# Notebook: an antibody Fv against a LytTR family transcriptional regulator

A loop arginine stood in the middle of this site, long and positively charged, with more arginines and lysines around it. The target was a LytTR family transcriptional regulator from Neolewinella, possibly one domain of the full protein. LytTR domains are known for binding DNA.

Target sequence: MAFQSGQLTITSDPRSPDPRRDRIYVHYKKRMTRIMTSEIRYVEANRAYCHLVTTDGREFTLSLSLGALERQLPQGNIIRIHRSYLANVLHIDGIGDKALRTGKKTLPLSRNCREELFRRIRVIGKG

Starting Fv, VH and VL: VH: DVQLQESGPSLVKPSQTLSLTCSVTGDSIRDNYWSWIRKFPGNRLEYMGYVSNRGNTDYNPSLKSRISITRDTSKNQYYLDLNSVTTEDTATYYCANLDREYWGQGTLVTVSA VL: DIVLTQSPATLSVTPGNSVSLSCRASQSIDKFLHWYQQKSHESPRLLIKYASTLESGIPSRFRGRGRGTRFRLSINSVETEDFGMYFCQQSLDEVPTFGGGTKLEIK

This is the structural model for those sequences.
């Protein structure tokens, strides 16, 4: 729901799911398993596979390249941060010069990826 | 299954542009980062740069004014152009994908008058 | 620029003995350090990723350790196929860099 110009404008229920945008289905243990995009913490490249790690610590090995996964993910908060990593902006806890922190994990942050990351977050200036 | 093969001249004259092609078979280059790495006669390795899965590049600062890495996804090839070469550019040149552990065989390029 | 300094430049060893190779980074690279082997006339081969994770298919006599600025590669009971060049490589920076290499040769 959205408000504009002092009028109640109901455009959509903000809790109404869009199953093409808020989740993915991956092959895992001989079945299609649902992973909510909000649950994805980061993805790491590993040769022909990707390792997808969720916020509750589950790990999924996916038989595709990081770039192929990146192309198939719905548009949203999961972005490329480095040649070897995607990260979910929702779960980034700290951002340093060449690295970021998500939970207890430190991931590298390439210069080419910083600009896009900073477009997606609010930084409070010195005031 | 995946093979990378460097091709191009083995001899280049000083001040010319060294141009190499990496042909990739067994996988599409669309979704990966693709690199050029060289080994000098003294066995020192130098990472030269990459082209990303989105077509962005980043280069070793020591080469930034002279290097260009490009790709052609329709031919499944990517390229190295190194301008204004000198004899110090004599090296074995490798195409590579470090994340997937793919390396070409390497091609020796000699820069000599 | 992150500079990786490898030492010694050359290690001579009799097969069966153990060795340790050093890599020092000019600034912290956390665990983003990888070890490669290159034999004569071959392309480099990944041995250890992320400082300590043994790559699939690499013999267990290879072991990596370290974090931050100091890293070591150990080879227990060196075999004849282990002779060649060893390089460390950092992946923290946008453009990776390699160390200068250590040559492992037969004594």

Every structure and every binding outcome in these notes was computed, not measured. Whether any of these designs really binds is unknown.

Numbering runs sequentially along each chain. Binder residues are marked VH or VL; the others belong to the target.

The central arginine was R83. In the starting model VH D99, in CDR-H3, formed a salt bridge with it, and VH Y33, in CDR-H1, packed against it. Other acids on the binder met other bases: VH D31 paired with R71, VL E55 with R47, VL D93 with K98 and VL E94 with R111. At one edge, VL F32 lay on a greasier patch of T106, L107 and P108. Two binder bases, VH R30 and VL K31, sat near target residues of the same charge, R71 and K105.

## VH Y50->R / VL E94->L

The first mutant changed both chains. In the parent, VH Y50 (CDR-H2) hydrogen-bonded to N112, and VL E94 (CDR-L3) held its salt bridge with R111.

In this model, VH Y50->R / VL E94->L rendered the binder far less sticky toward the target. The binder also settled in a different pose, where VH R50 formed a salt bridge with D97 and VL L94 only grazed I95, G96 and D97. One plausible reason is charge: the pair added a base and removed an acid opposite a base-rich surface. The two substitutions could not be separated.

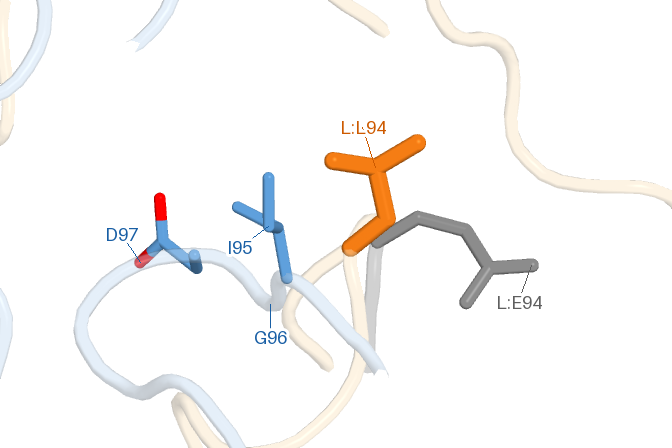
VL E94->L near I95, G96 and D97, with the old binder laid onto the new pose; old side chain gray, new one orange, target residues blue. Here and below, any dashes link polar atoms that lie close in one sampled model; only those that persist from model to model count as bonds in the text.

## VL S91->A / VL E94->D

Both substitutions fell in CDR-L3. VL S91 used its backbone to hydrogen-bond to H82; VL E94 again started from its salt bridge with R111.

When VL S91->A / VL E94->D was introduced into the parent, predicted binding to the target was improved. VL A91 kept the backbone bond to H82, which a side-chain change need not disturb. VL D94 gave up the R111 salt bridge, but its side chain hydrogen-bonded to S110 and to the backbone of R83. The shorter acid probably suited these nearer polar partners, though the pair was scored together. Both substitutions were carried forward.

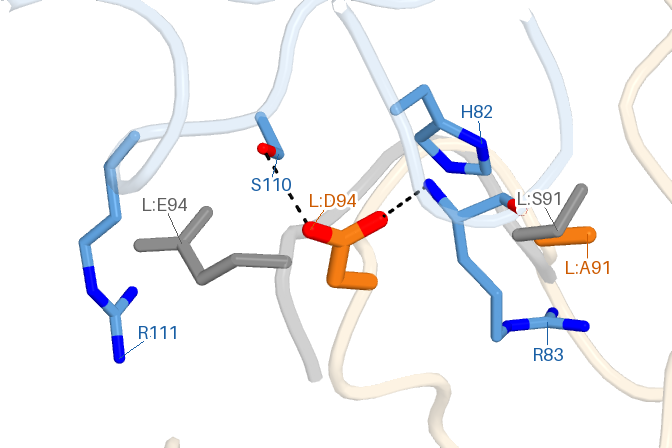
VL E94->D and VL S91->A, with H82, R83, S110 and R111.

## VH Y33->N / VH R54->G

VH Y33 packed against R83. VH R54, in CDR-H2, formed a salt bridge with E70, a rare acid on this face of the target.

Here is the call for VH Y33->N / VH R54->G: predicted binding was down, and by a wide margin. The side chain of VH N33 hydrogen-bonded to the backbone of R83, while VH G54 made no steady contact. Elsewhere, VH Y50 lost its bond to N112. A likely reason is that N lacks the broad aromatic face of Y and G has no charge to offer E70. Which loss mattered more was left open, and the parent stood.

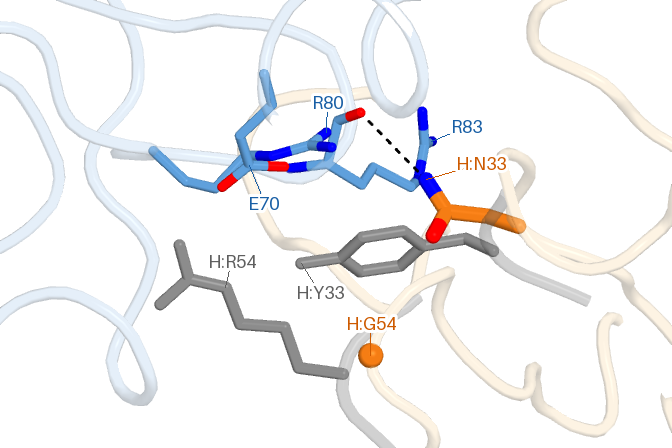
VH Y33->N and VH R54->G, with E70, R80 and R83.

## VH R54->K / VH D99->I

VH R54 started from the same salt bridge with E70. VH D99 was the busiest residue in CDR-H3: it had a salt bridge with R83, hydrogen bonds to S84 and the backbone of R47, and packing against A45, R83 and S84.

VH R54->K / VH D99->I was predicted to strengthen binding to the target. VH K54 kept the salt bridge with E70, as a basic side chain can. VH I99 kept only its packing against R83. The contact list alone does not explain a gain after so many lost polar contacts; perhaps the greasy side chain avoided the cost of stripping water from a charged one. Both substitutions joined the parent.

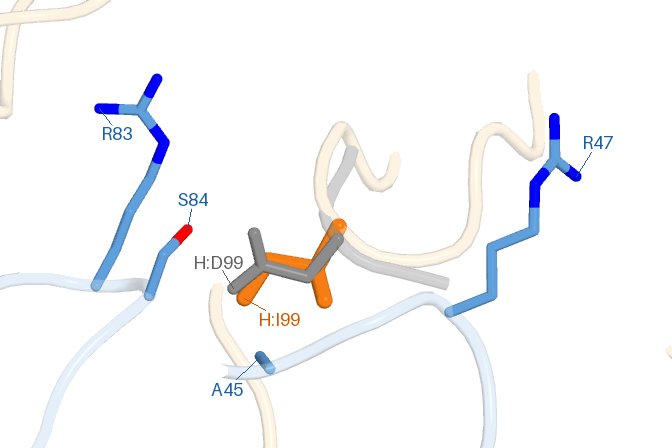
VH D99->I, with A45, R47, R83 and S84.

## VL K31->E / VL V95->M

VL K31 (CDR-L1) sat near K105, base beside base. VL V95 (CDR-L3) had no steady contact with the target.

Flagging VL K31->E / VL V95->M: probably indistinguishable from the parent in binding. VL E31 only grazed K105, and VL M95 only grazed R111. Reversing the charge removed a like-charge neighbor without creating a firm salt bridge, which may be why little changed. Some packing on K98 and R83 also went missing, so small effects could have cancelled. The parent was kept.

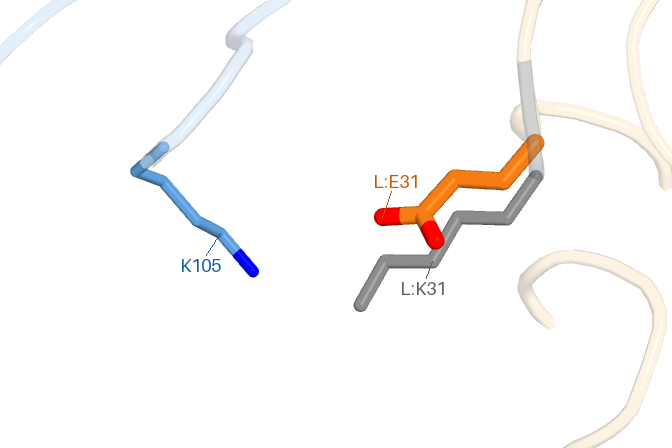
VL K31->E, with K105.

## VH Y33->L / VL V95->L

VH Y33 was again packed against R83, and VL V95 again touched nothing steadily.

In this model, VH Y33->L / VL V95->L rendered the binder far less sticky toward the target. VH L33 still packed against R83, and VL L95 remained without a steady contact. VH D31 lost its packing on G67. Leucine is greasy but not aromatic, so the lost ring at VH 33 is a reasonable suspect, though the pairing prevents a firm verdict. The parent stayed as it was.

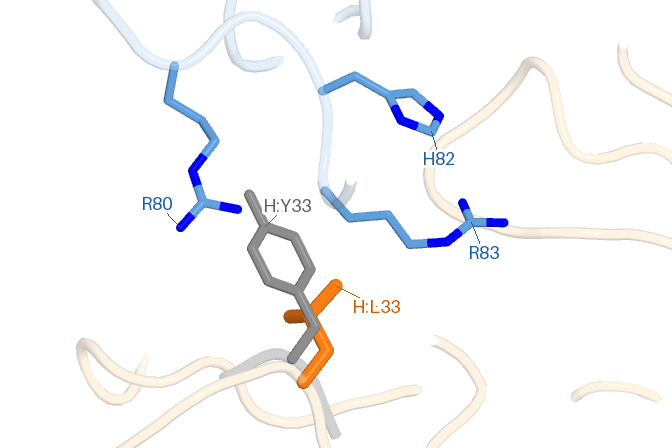
VH Y33->L, with R80, H82 and R83.

## VH D31->I / VL D93->Q

This mutant replaced two acids. VH D31 formed a salt bridge with R71 and packed on G67 and A68. VL D93 formed one with K98, packed against it, and used its backbone to hydrogen-bond to R83.

When VH D31->I / VL D93->Q was introduced into the parent, predicted binding to the target was severely weakened. VH I31 still packed on G67, and VL Q93 still lay against K98, but both salt bridges were gone. Neither new side chain carries a charge to answer a base, the likeliest reason for the fall. The substitutions were not tested apart, and neither was kept.

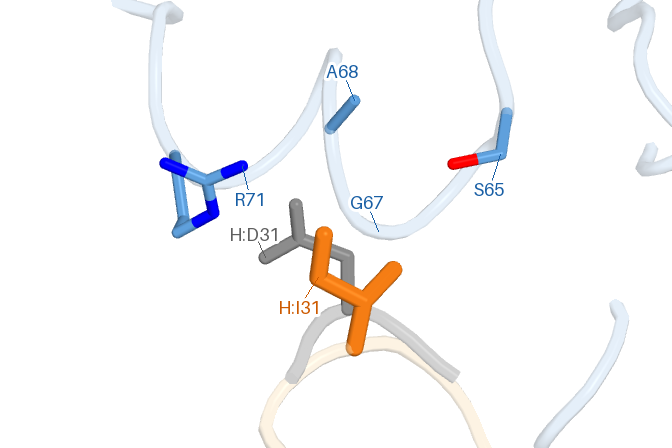
VH D31->I, with S65, G67, A68 and R71.

## VH N53->L / VH Y59->R

Both positions lie in CDR-H2. VH N53 hydrogen-bonded to E70; VH Y59 had no steady contact.

Here is the call for VH N53->L / VH Y59->R: predicted binding was flat. VH L53 packed on G67 instead of bonding to E70, VH R59 found no steady partner, and VH K54 lost its salt bridge with E70. Against that, VH Y33 gained packing on R80 and VH D58 a hydrogen bond to N112. Greasy contact may have offset the lost polar ones. The parent was unchanged.

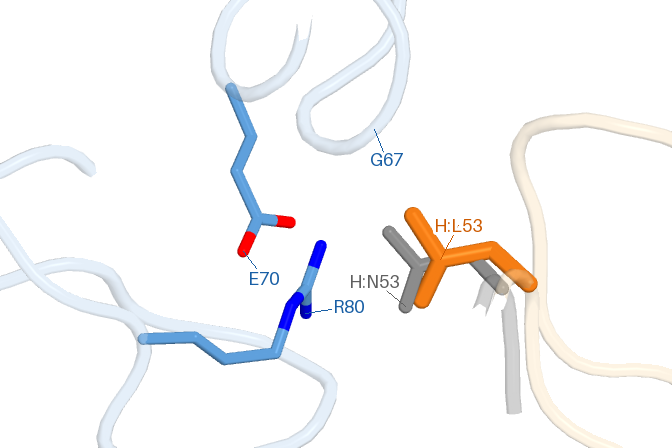
VH N53->L, with G67, E70 and R80.

## VH N32->H / VL D94->L

VH N32 (CDR-H1) only grazed S65. VL D94, carried in the parent, packed on and hydrogen-bonded to S110, and its backbone hydrogen-bonded to R83.

VH N32->H / VL D94->L was predicted to weaken binding to the target by a large margin. VH H32 still only grazed S65. VL L94 kept the backbone bond to R83 and packed on S110 and N112, but it could not replace the side-chain bond to S110. Losing an acid beside so many bases probably hurt, though VH N32->H was not ruled out. Neither was carried forward.

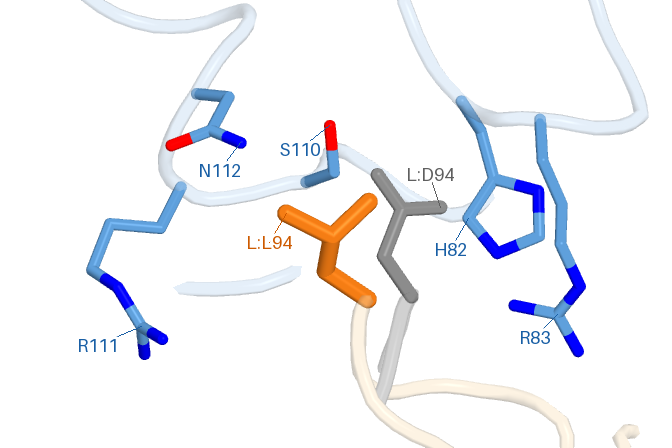
VL D94->L, with H82, R83, S110, R111 and N112.

## VH I99->M

This was a single substitution. VH I99 packed against R83.

Flagging VH I99->M: probably looser than the parent. VH M99 still packed against R83 and gained a backbone-to-backbone hydrogen bond with R47, while VH R100 lost its own backbone bond to R47. These contacts nearly balance, so they do not explain the result. One possibility is that the long, flexible M pays more to be held still than the branched I. I stayed at VH 99.

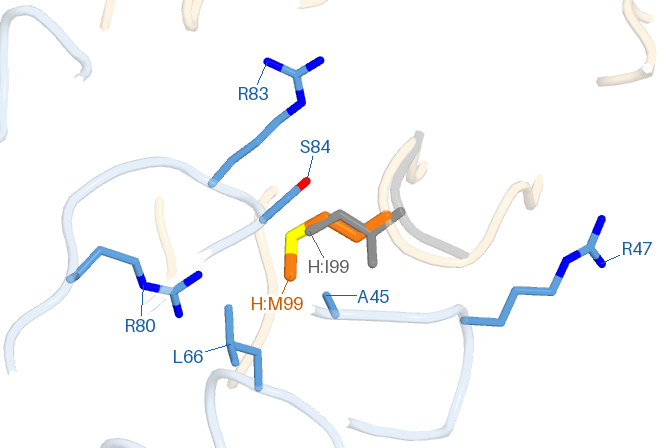
VH I99->M, with A45, R47, L66, R80, R83 and S84.

## VH N56->Y / VL F32->Q

VH N56 (CDR-H2) only grazed N112. VL F32 (CDR-L1) packed against T106, L107 and P108.

In this model, VH N56->Y / VL F32->Q rendered the binder less sticky toward the target. VL Q32 kept only P108, and VH Y56 made no steady contact. VL Y50 also lost its hydrogen bond to Y85. A polar, non-aromatic Q is a poor replacement for F on a greasy patch, which probably contributed, but VH N56->Y may have played a part. The parent held.

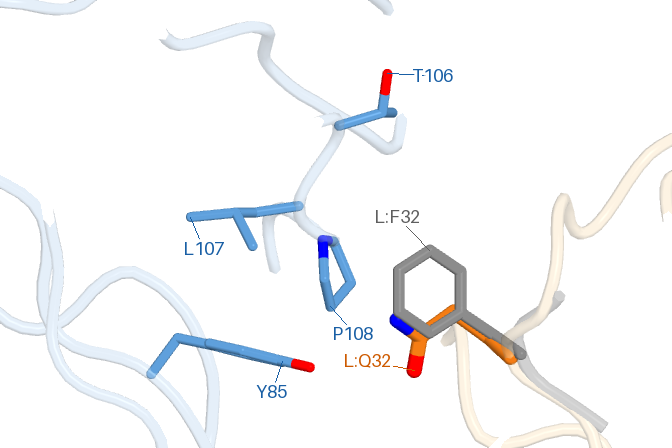
VL F32->Q, with Y85, T106, L107 and P108.

## VH N53->H / VH I99->D

VH N53 hydrogen-bonded to E70, and VH I99 packed against R83.

When VH N53->H / VH I99->D was introduced into the parent, predicted binding to the target was severely weakened. VH H53 kept the bond to E70 and added packing on R80. VH D99 hydrogen-bonded to S84 and to the backbone of R47, but formed no salt bridge with R83. An acid that gave up water without gaining its charged partner could explain the loss, though VH H53 cannot be cleared. Neither was kept.

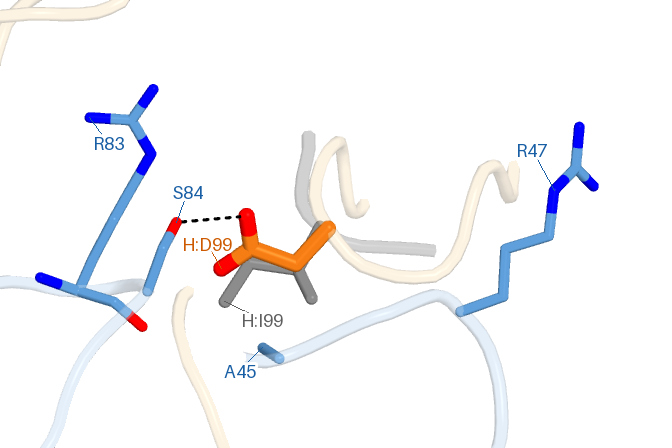
VH I99->D in the paired mutant, with A45, R47, R83 and S84.

## VH D31->N / VH D58->L

VH D31 had its salt bridge with R71 and its packing on G67 and A68. VH D58, in CDR-H2, formed a salt bridge with R111.

Here is the call for VH D31->N / VH D58->L: predicted binding was down. The pose changed, and neither VH N31 nor VH L58 made a steady contact. Both substitutions removed a negative charge that had answered an arginine, a likely reason for the loss. With the binder moved, the separate contributions could not be read. The parent was retained.

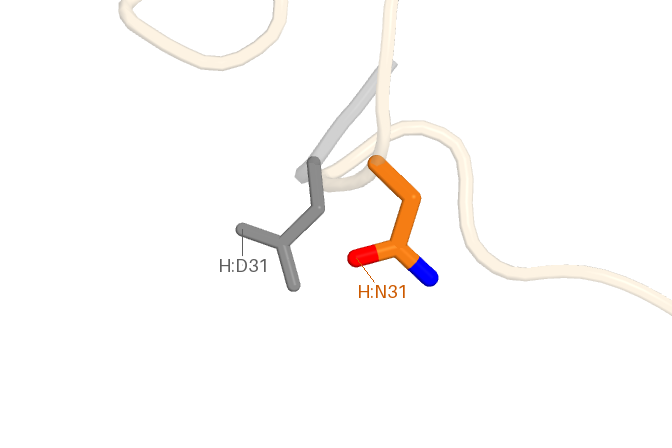
VH D31->N, with the old binder laid onto the new pose and no target residue close enough to be drawn.

## VL P96->N

Another single substitution, this time at the end of CDR-L3. VL P96 packed against R83.

VL P96->N was predicted to strengthen binding to the target. VL N96 exchanged that packing for a hydrogen bond to R83. Proline's side chain cannot hydrogen-bond, whereas asparagine's can, which probably suits an arginine better. With nothing else changed, the predicted gain belongs to this substitution. It was carried forward.

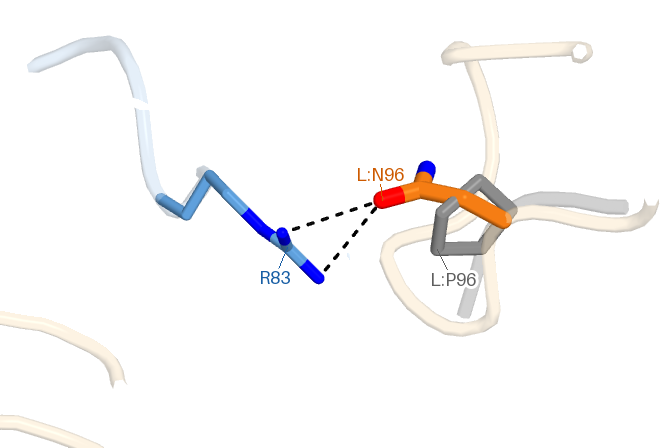
VL P96->N, with R83.

## VH I99->D

Aspartate returned to VH 99 alone, in the new parent. VH I99 was packed against R83.

Flagging VH I99->D: probably looser than the parent. Yet VH D99 recovered the salt bridge with R83, the hydrogen bonds to S84 and the backbone of R47, and packing on A45, R83 and S84. Only the backbone bond from VH R100 to R47 was lost. The richer contacts do not explain the decline; the cost of taking water from a charged side chain is one possible reason. I was kept.

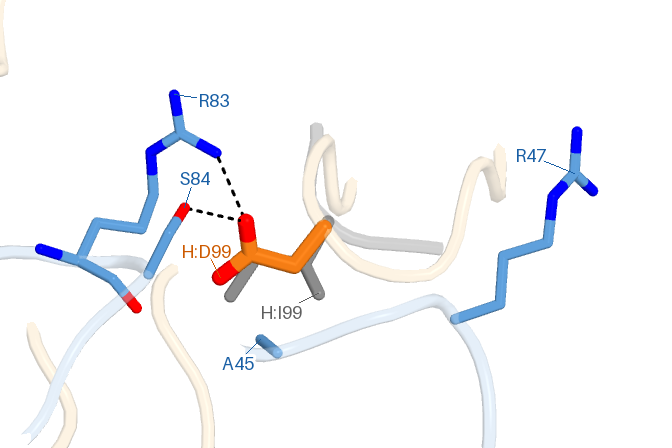
VH I99->D as a single substitution, with A45, R47, R83 and S84.

## VH R30->I / VH I99->T

VH R30 (CDR-H1) sat near R71, base beside base. VH I99 still packed against R83.

In this model, VH R30->I / VH I99->T rendered the binder less sticky toward the target. VH I30 made no steady contact. VH T99 hydrogen-bonded to the backbone of R83 but lost the packing, and VH R100 lost its backbone bond to R47. T is smaller and more polar than I, so weaker greasy contact is a fair inference. Any benefit from removing the like charge at VH 30 was hidden by the pairing. The parent did not change.

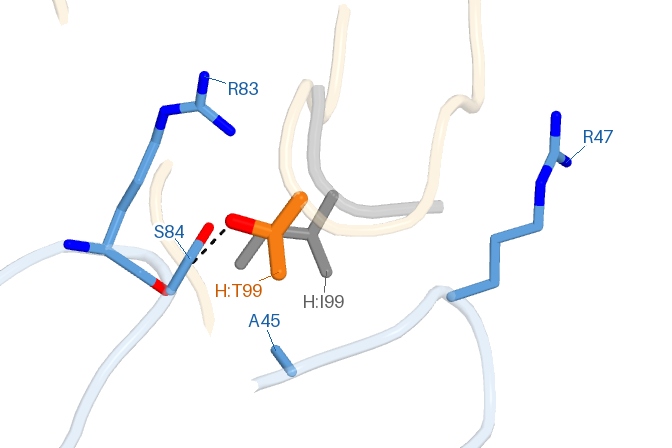
VH I99->T, with A45, R47, R83 and S84.

## The best design

The overall best was the parent left standing after these trials: the starting Fv with VH R54->K, VH D99->I, VL S91->A, VL E94->D and VL P96->N. It was predicted to bind far better than the start, and its modelled interface was confident.

Best design, VH and VL: VH: DVQLQESGPSLVKPSQTLSLTCSVTGDSIRDNYWSWIRKFPGNRLEYMGYVSNKGNTDYNPSLKSRISITRDTSKNQYYLDLNSVTTEDTATYYCANLIREYWGQGTLVTVSA VL: DIVLTQSPATLSVTPGNSVSLSCRASQSIDKFLHWYQQKSHESPRLLIKYASTLESGIPSRFRGRGRGTRFRLSINSVETEDFGMYFCQQALDDVNTFGGGTKLEIK

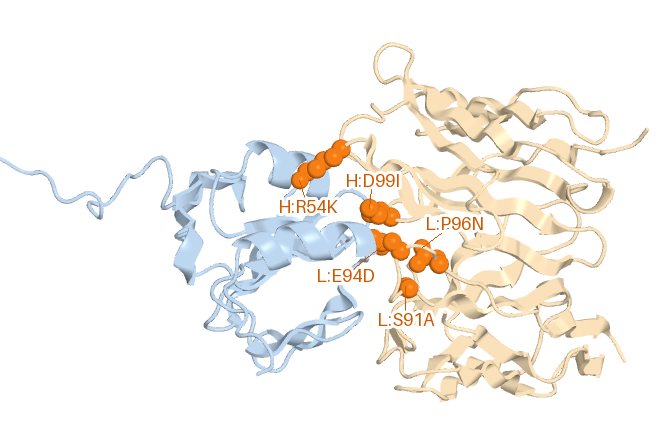
The whole final complex, target pale blue and binder pale orange, with the side chains that differ from the start as orange spheres.

## What this target wants from a binder

The predictions favored a binder that met R83 with varied chemistry. VH 99 gave the clearest lesson: I was preferred over M and D in single substitutions, and T also fell short, though in a pair. At VL 96, a small polar N that could hydrogen-bond to R83 was preferred over P. At VH 33, Y looked important, since both N and L came with large predicted losses, each alongside another change.

Around that center, the surface favored acids. VH D31 faced R71, VH D58 faced R111 and VL D93 faced K98; mutants that neutralized them were predicted to be weaker, always in pairs. VL 94 favored a short acid, D, with L doing poorly in both of its paired trials. E70 called for the opposite charge, and K at VH 54 served. VH 53 looked more forgiving, as L there came with no predicted change. On the greasy patch, VL 32 favored an aromatic F over Q, again with some doubt.

The things to avoid were uncharged replacements for acids that face bases, loss of the aromatic ring at VH 33, and the assumption that more polar contacts mean tighter binding. VH D99 made more contacts than VH I99, yet was predicted to be the weaker choice.